A nanobody against a phage head-tail adapter protein

The target is a phage head-tail adapter protein from Lachnospiraceae, possibly a single domain of it. Nothing is measured in a lab: every structure and every verdict on a mutation is a computational prediction.

Target sequence: MSIFYAIKKHAESLYNKTCNIYEYETVRDSETGIDSIQEVEKYSNIPCRISYKSIPNTTQTDTGASLSQSISLFCSPDINIKAGSRIVCDNKTYKSSGEPARYISHQRIELILEREWA

Starting nanobody: DVQLVESGGGSVQAGGSLRLSCAASGRTSSIYVMAWFRQAPGKEREFVVAISRSSGSTSYADSVKGRFTISVDNAKDTVYLQMNSLKPEDTAVYYCAAIVGDDDDPFLEDYWGLGTQVTVSS

Predicted starting complex, target first:
Amino acid sequence: MSIFYAIKKHAESLYNKTCNIYEYETVRDSETGIDSIQEVEKYSNIPCRISYKSIPNTTQTDTGASLSQSISLFCSPDINIKAGSRIVCDNKTYKSSGEPARYISHQRIELILEREWA
Amino acid sequence: DVQLVESGGGSVQAGGSLRLSCAASGRTSSIYVMAWFRQAPGKEREFVVAISRSSGSTSYADSVKGRFTISVDNAKDTVYLQMNSLKPEDTAVYYCAAIVGDDDDPFLEDYWGLGTQVTVSS
């Protein structure tokens, strides 16, 4: 059993939620041959974890320091999530931003909170 | 973040020896494991050897046991791979890797060097 497998199993034990991931794709109608852009569910029920982390802000004023907050999605490195994908988890909708940081055991993707479902 | 820089690669005839080095910088106190991997053209990257920084335990791929030895200089944050009795099958780009913990979350991160070429001619 490789060290990679052990690290991957560890990461899998940390996922505590599931998410659905939607991406815009060009879809060709098989009867007409006409392409359209549609939002499609690329992945469903993906084990994941979402973390909120305070980031020290390098832009400071004389009156004080400010903190930014980042939101990260952690999930299997085996799936391919494009920037701009819509991620739905725990009645919240997020948009992925930038390229994922991909590791052997997981990937980390920065999220922007788009809205909360009431 | 952690940066890794490999050195010591080159060409050698079968039966020869080479010593690779990997110098780590950055958040080196957070490194739990250092490892060597290799990738021959057209093949997947394969595990060669790892060393745990907490225990000093080592793990070698069967194909290199008895021929390769990993060692570490913790004062310099550098690991070495002594490669003896080299075979043409050992020809590959050798990559240093580090497994790093993050205090803010429990996920382990892996960092990689750019690799160093080892060529073993028959």
């Amino acid at each position: 059993m490789s060290i990679f497998y052990a690290i991957k199993k560890h990461a899998e034990s940390l996922y505590n939620k599931t998410c659905n991931i939607y991406e815009y794709e060009t879809v060709r109608d098989s009867e007409t041959g006409i392409d359209s852009i549609q939002e499609v569910e690329k992945y469903s029920n993906i084990p994941c974890r979402i973390s909120y982390k305070s980031i020290p802000n390098t832009t400071q004023t004389d009156t004080g320091a400010s903190l930014s907050q980042s939101i990260s999605l952690f999930c299997s490195p085996d799936i391919n999530i494009k920037a701009g994908s819509r991620i739905v988890c725990d009645n919240k909708t997020y948009k992925s931003s930038g390229e994922p940081a991909r590791y052997i055991s997981h990937q980390r993707i920065e999220l922007i909170l788009e809205r909360e479902w009431a | 973040d952690v940066q890794l820089v490999e050195s010591g690669g080159g060409s050698v005839q079968a039966g020869g020896s080479l010593r690779l080095s990997c110098a780590a910088s950055g958040r080196t106190s957070s490194i739990y494991v250092m490892a060597w991997f290799r990738q021959a053209p057209g093949k997947e990257r394969e595990f060669v050897v790892a060393i745990s920084r907490s225990s000093g335990s080592t793990s070698y791929a069967d194909s290199v046991k008895g021929r390769f030895t990993i060692s570490v200089d913790n004062a310099k944050d550098t690991v070495y791979l002594q490669m003896n009795s080299l075979k043409p099958e050992d020809t590959a780009v050798y990559y240093c890797a580090a497994i790093v913990g993050d205090d803010d979350d429990p996920f382990l991160e892996d960092y990689w060097g750019l690799g160093t070429q080892v060529t073993v001619s028959s």

Residues are numbered sequentially along each chain, without an antibody numbering scheme. The starting design sits on the target mainly through CDR3. Its P106, F107 and L108 lie against a helical stretch of the target bearing I7, H10, A11 and L14, while E109 and D110 meet the target around Y103, I104 and R108. The binder's CDR1 residue V33 touches target I3, and framework residues F37 and W112 rest on target F4. Each trial mutates the current lead and is compared with it.

Trial 1 is D105E/D110Y/Y111Q in CDR3. D105 rests on target F74, D110 lies against target Y103 and I104 and hydrogen-bonds to the I104 backbone, and Y111 only grazes Y103. The variant is a much poorer predicted binder, with no reliable placement on the target. Losing the aspartate's hydrogen bond is a plausible cause, but the three mutations cannot be separated.

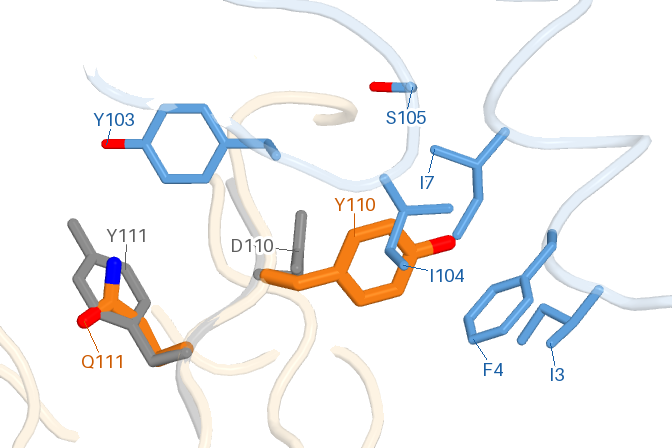
D110Y and Y111Q overlaid on the earlier pose near target Y103 and I104, with old side chains in gray, new ones in orange and target residues in blue. Dashes in these pictures mark polar contacts in a single prediction; a bond that most other predictions lack is treated as absent in the text.

Trial 2 combines D104N/F107H/E109L. Binder D104 touches target K53, and E109 lies on target Y103 and forms a salt bridge with R108. F107 nestles among the target's A11, L14, Y15, R49, F74 and H106. The set is predicted to weaken binding, and the pose becomes uncertain. A more polar ring in a largely hydrophobic pocket and the loss of a charge pair could each contribute.

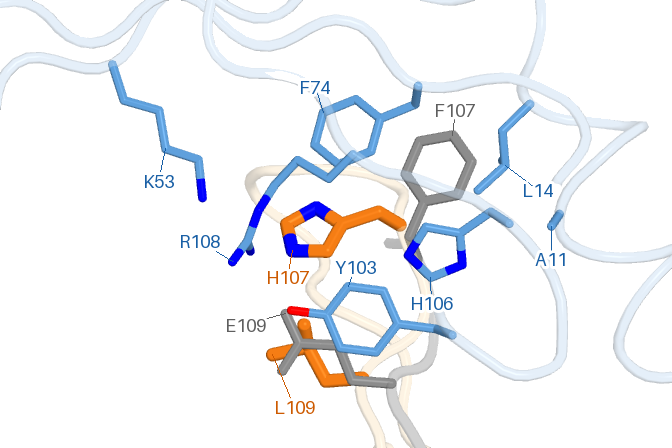
F107H and E109L with target L14, F74, Y103 and R108.

Trial 3, D110P, replaces only the aspartate that hydrogen-bonds to the backbone of target I104. It is computed to be strongly unfavorable, and no dependable pose emerges. Proline's side chain cannot make that bond, and its ring may also distort the loop.

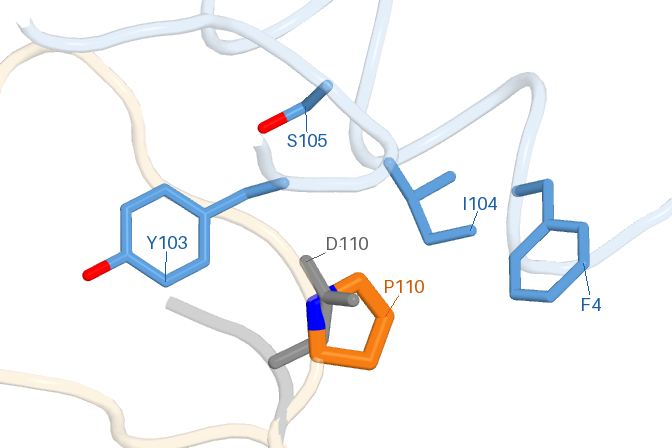
D110P overlaid on the earlier pose beside target Y103, I104 and S105.

In trial 4, E109G removes the side chain that lies on target Y103 and pairs with R108. Predicted binding weakens sharply, leaving the placement unresolved. Glycine offers neither charge nor packing surface and loosens the backbone, so the glutamate probably anchors this part of CDR3.

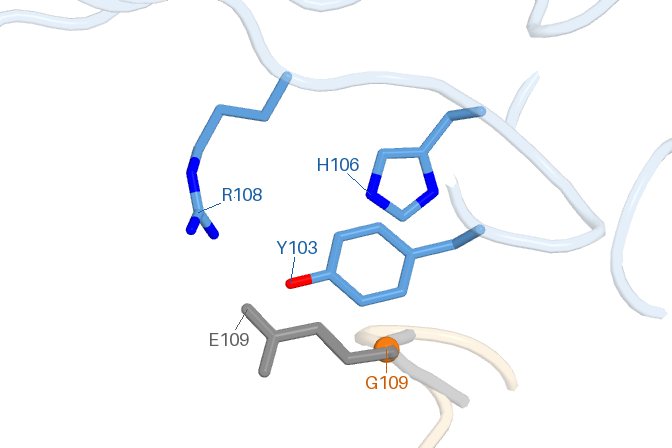
E109G overlaid on the earlier pose with target Y103, H106 and R108.

Trial 5 tests D110I at the aspartate beside target Y103 and I104. This is a far poorer predicted binder, without a trustworthy pose. Although its neighbors are hydrophobic, the position appears to need a small polar group that can hydrogen-bond to the target's backbone.

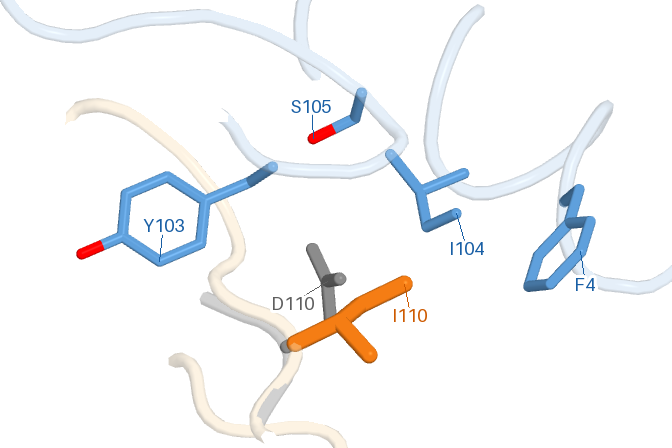
D110I overlaid on the earlier pose near target F4, Y103 and I104.

Trial 6 is I99F, at a CDR3 residue that leans on target I7. The mutation is computed to be highly unfavorable, and the nanobody has no clear position on the target. Both side chains are hydrophobic, so shape is the likelier problem: a rigid ring may not fit where isoleucine does.

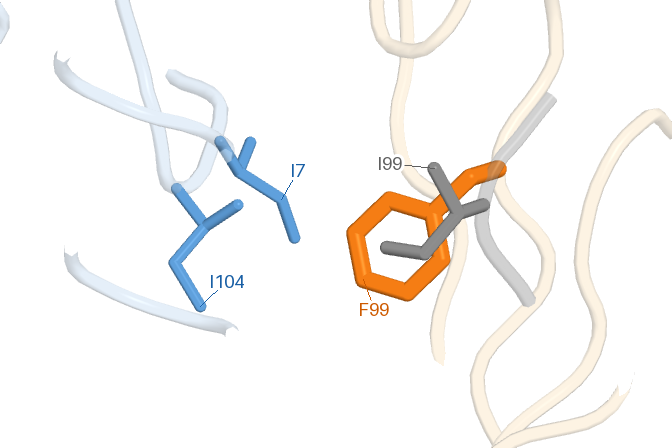
I99F with target I7 and I104.

Trial 7 makes D102G, at a CDR3 position with no lasting target contact. The variant is a much better predicted binder and becomes the current lead. G102 makes no stable contact either, so the effect is presumably indirect. Glycine may let the loop bend more comfortably, or removing a charge may ease repulsion within its run of aspartates. In this lead, binder Y111 packs against and hydrogen-bonds to target Y103, and the backbone of binder L108 bonds to target S105 instead of H106.

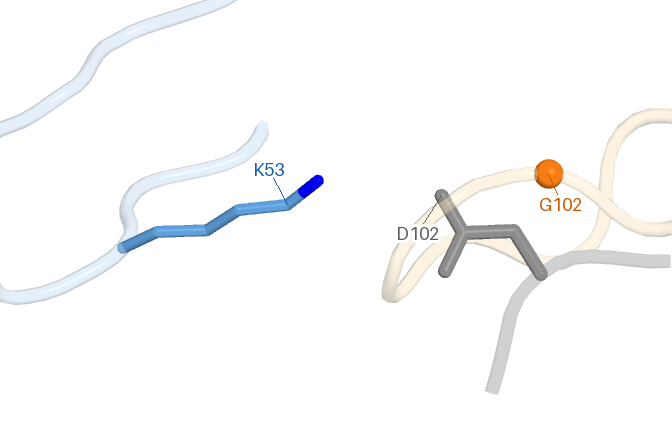
D102G with target K53.

Trial 8, D104M, changes the binder residue resting against target K53. Predicted binding is essentially unchanged, and the mutation is not carried forward. Methionine lies against the same lysine, which suggests that a negative charge is dispensable here.

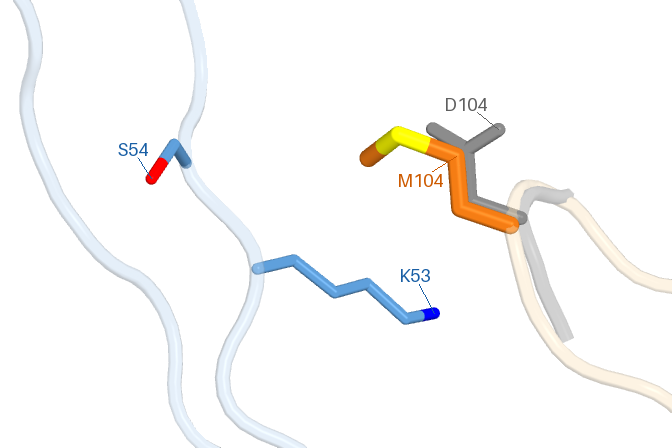
D104M beside target K53 and S54.

Trial 9 moves to CDR2 with S52R, where the serine has no persistent contact with the target. It is predicted to weaken binding. The arginine finds no partner either, although binder V33 regains its touch on target I3. The contacts do not explain the decline.

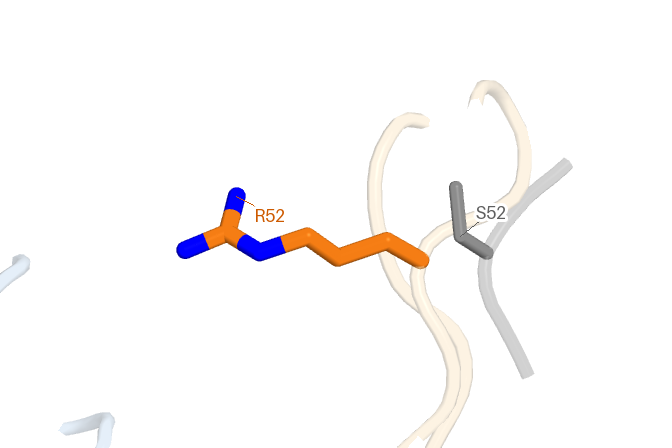
S52R, with no target residue near enough to draw.

Trial 10 is F107L/D110E/Y111F. F107 fills the pocket by target L14 and F74, D110 bonds to the target's I104 backbone, and Y111 bonds to target Y103. The combination is computed to be very unfavorable and yields no reliable pose. Each swap is conservative, yet leucine fills less space, glutamate reaches farther and phenylalanine lacks the hydroxyl. Any of these could spoil a close fit.

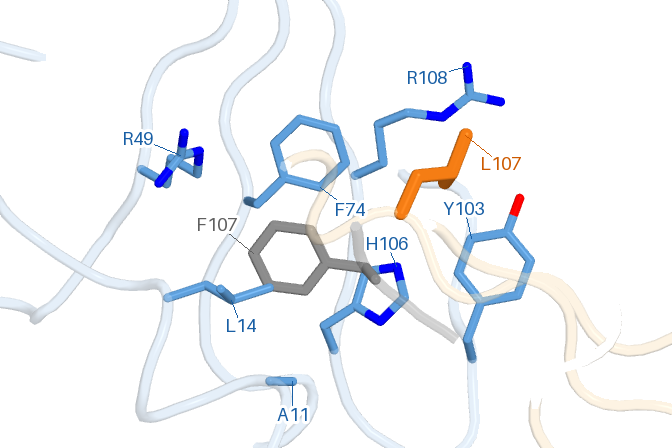
F107L among target A11, L14, R49, F74 and H106.

Trial 11 brings together D105A/P106D/E109Q. Binder D105 touches target F74, P106 lies on target L14 with a backbone hydrogen bond to H10, and E109 pairs with target R108. The result is a much poorer predicted binder whose placement is uncertain. Glutamine cannot form the salt bridge, and replacing proline may relax the loop's shape, but no single cause is isolated.

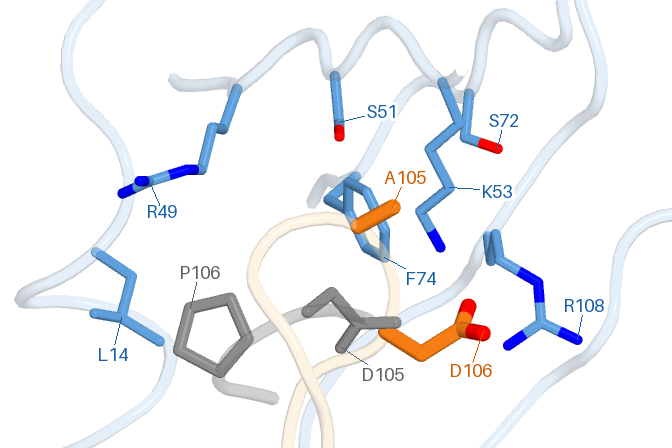
P106D and D105A overlaid on the earlier pose near target L14, R49 and F74.

In trial 12, G101R adds a long, charged side chain at a CDR3 position that does not regularly touch the target. It is computed to be unfavorable. The arginine also stays out of contact, so the cost may lie in the loop's conformation.

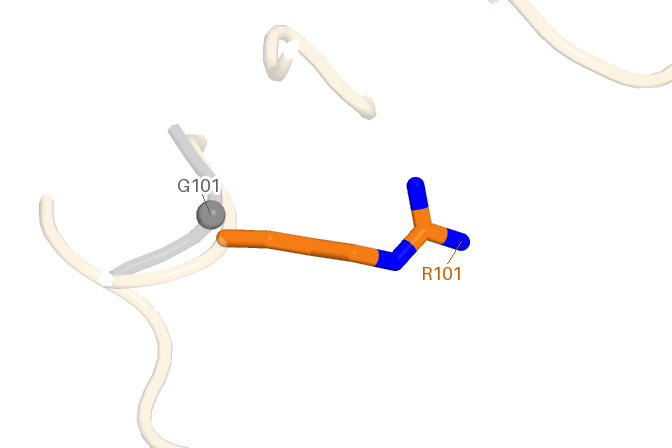
G101R, with no target residue within drawing range.

Trial 13 is D103W, at a binder residue whose backbone hydrogen-bonds to target K53. The mutation is predicted to weaken binding. Tryptophan loses that bond and makes no lasting contact of its own. Elsewhere, binder D104 gains a salt bridge with K53, and V33 and I99 touch target I3 and F4, respectively. The bulky ring may shift the loop in a way that these additions do not offset.

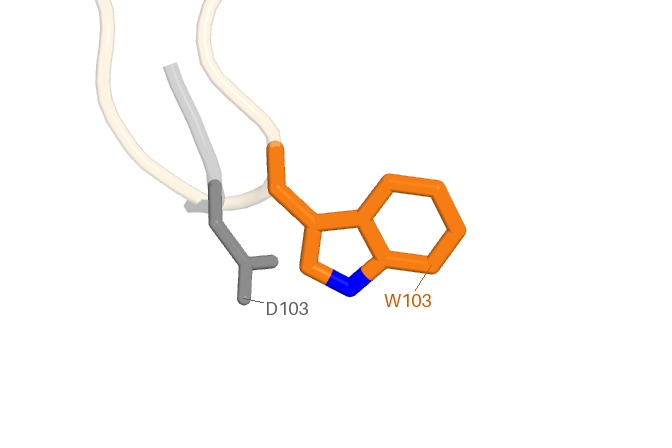
D103W, with no target residue close enough to show.

Trial 14 mutates adjacent residues with P106E/F107W/L108I. P106 meets target H10 and L14, F107 occupies its pocket, and L108 packs against target I7 and H10 while its backbone bonds to target S105. The variant is a far poorer predicted binder. E106 keeps the backbone bond to H10 and adds a salt bridge with target R49, but leaves L14. W107 touches the same residues as phenylalanine, whereas I108 retains only I7. Binder D105 also loses target F74, while W112 gains target I104. The lost packing and backbone bond may outweigh the new charge pair, though the blame cannot be assigned to one mutation.

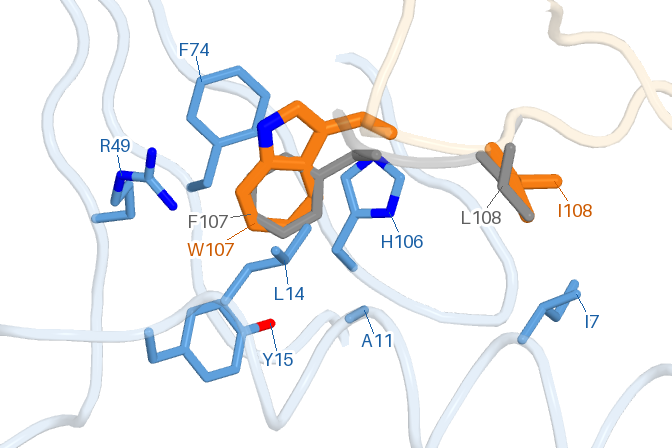
F107W and L108I with target I7, L14, Y15, R49 and F74.

Trial 15 is S55G/D104M/L108F. S55 in CDR2 has no steady partner, D104 rests on target K53, and L108 lies on target I7 and H10 with its backbone bond to S105. The set is predicted to strengthen binding and becomes the current lead, keeping D102G. G55 makes no contact, M104 stays on K53, F108 preserves the leucine's interactions, and binder I99 now touches target F4. A broader ring against the helix is a plausible source of the gain, since D104M alone was neutral, but S55G or the combination could also be responsible.

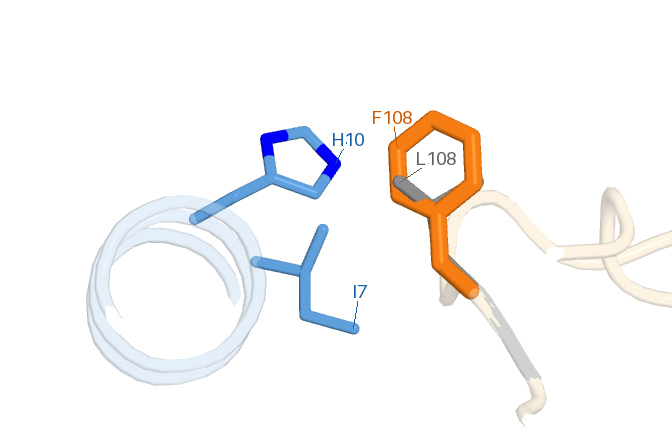
L108F against target I7 and H10.

Trial 16 applies F107H alone, at the ring surrounded by target A11, L14, Y15, R49, F74 and H106. It is computed to be strongly unfavorable, with no credible pose. Histidine is smaller and more polar than phenylalanine and probably suits this mostly hydrophobic pocket poorly.

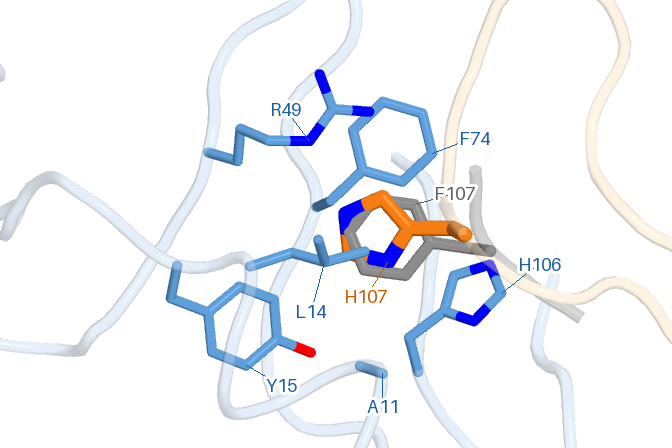
F107H among target A11, L14, Y15, R49, F74 and H106.

Trial 17 tests D110Y by itself, replacing the aspartate that lies on target Y103 and bonds to the I104 backbone. Predicted binding is greatly weakened, and the pose is unresolved. Tyrosine can form hydrogen bonds, but its hydroxyl likely sits too far out to stand in for the short aspartate.

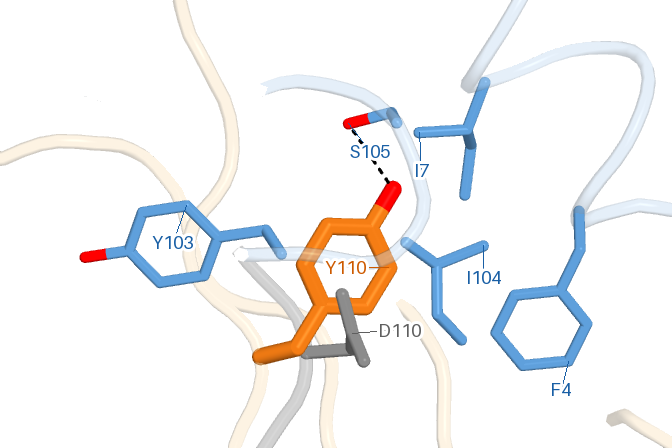
D110Y near target F4, I7, Y103 and I104.

Trial 18 combines F108I/E109Q/D110P. These binder residues respectively cover target I7 and H10, pair with target R108, and bond to the target's I104 backbone. The variant is a much poorer predicted binder and cannot be placed reliably. D110P was very costly alone on the starting design and could suffice here, although the ring and the salt bridge are removed too.

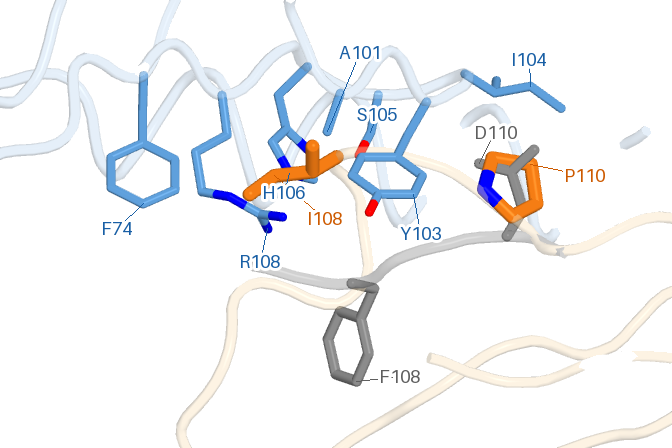
F108I and D110P overlaid on the earlier pose with target Y103, I104, S105 and H106.

Trial 19, Y111R, replaces the tyrosine that packs against and hydrogen-bonds to target Y103. It is computed to be unfavorable. The arginine only brushes Y103, and neighboring W112 loses its contact with target F4. The tyrosine ring probably both engages Y103 and helps position the end of CDR3.

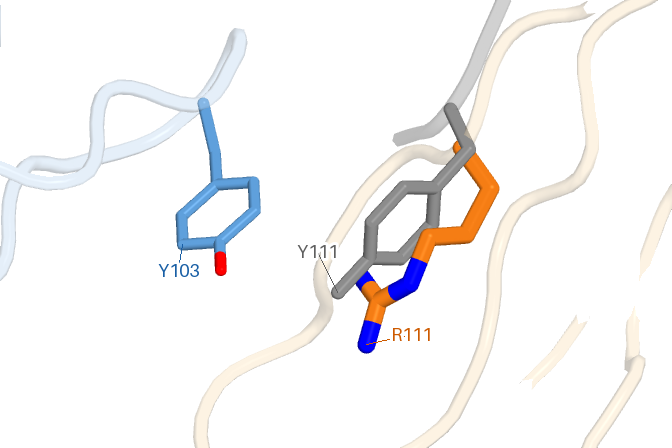
Y111R beside target Y103.

The best design overall comes from trial 15 and carries S55G/D102G/D104M/L108F. It is a far better predicted binder than the start, although confidence in its modelled interface is only moderate.

Final nanobody: DVQLVESGGGSVQAGGSLRLSCAASGRTSSIYVMAWFRQAPGKEREFVVAISRSGGSTSYADSVKGRFTISVDNAKDTVYLQMNSLKPEDTAVYYCAAIVGGDMDPFFEDYWGLGTQVTVSS

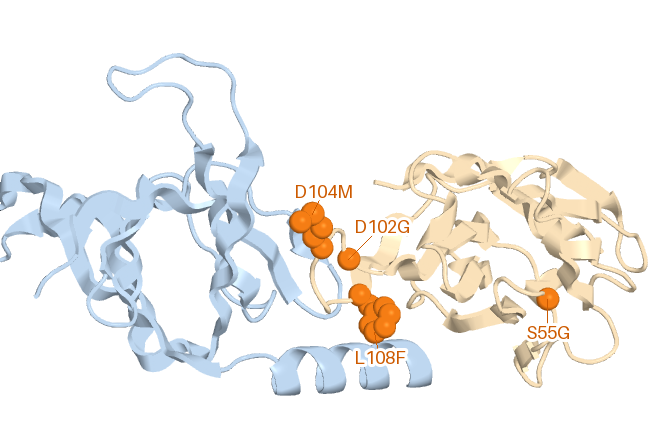
The final complex, with the target in pale blue, the binder in pale orange and side chains that differ from the start as orange spheres.

Against this target, the predictions favor an interface carried by binder positions 106 to 111. They favor phenylalanine at 107 for the pocket around target L14 and F74, glutamate at 109 to pair with target R108, aspartate at 110 to reach the target's I104 backbone, and tyrosine at 111 against target Y103. Proline at 106 and leucine or phenylalanine at 108 suit the helix, though neither position is tested alone. Isoleucine at 99 and the framework aromatics F37 and W112 cover the area around target F4. Glycine is favored at 102, probably for its effect on the loop, while 104 accepts aspartate or methionine.

The predictions argue against replacing D110, stripping the side chain from 109, putting histidine at 107 or phenylalanine at 99, and introducing arginine at 52, 101 or 111 or tryptophan at 103.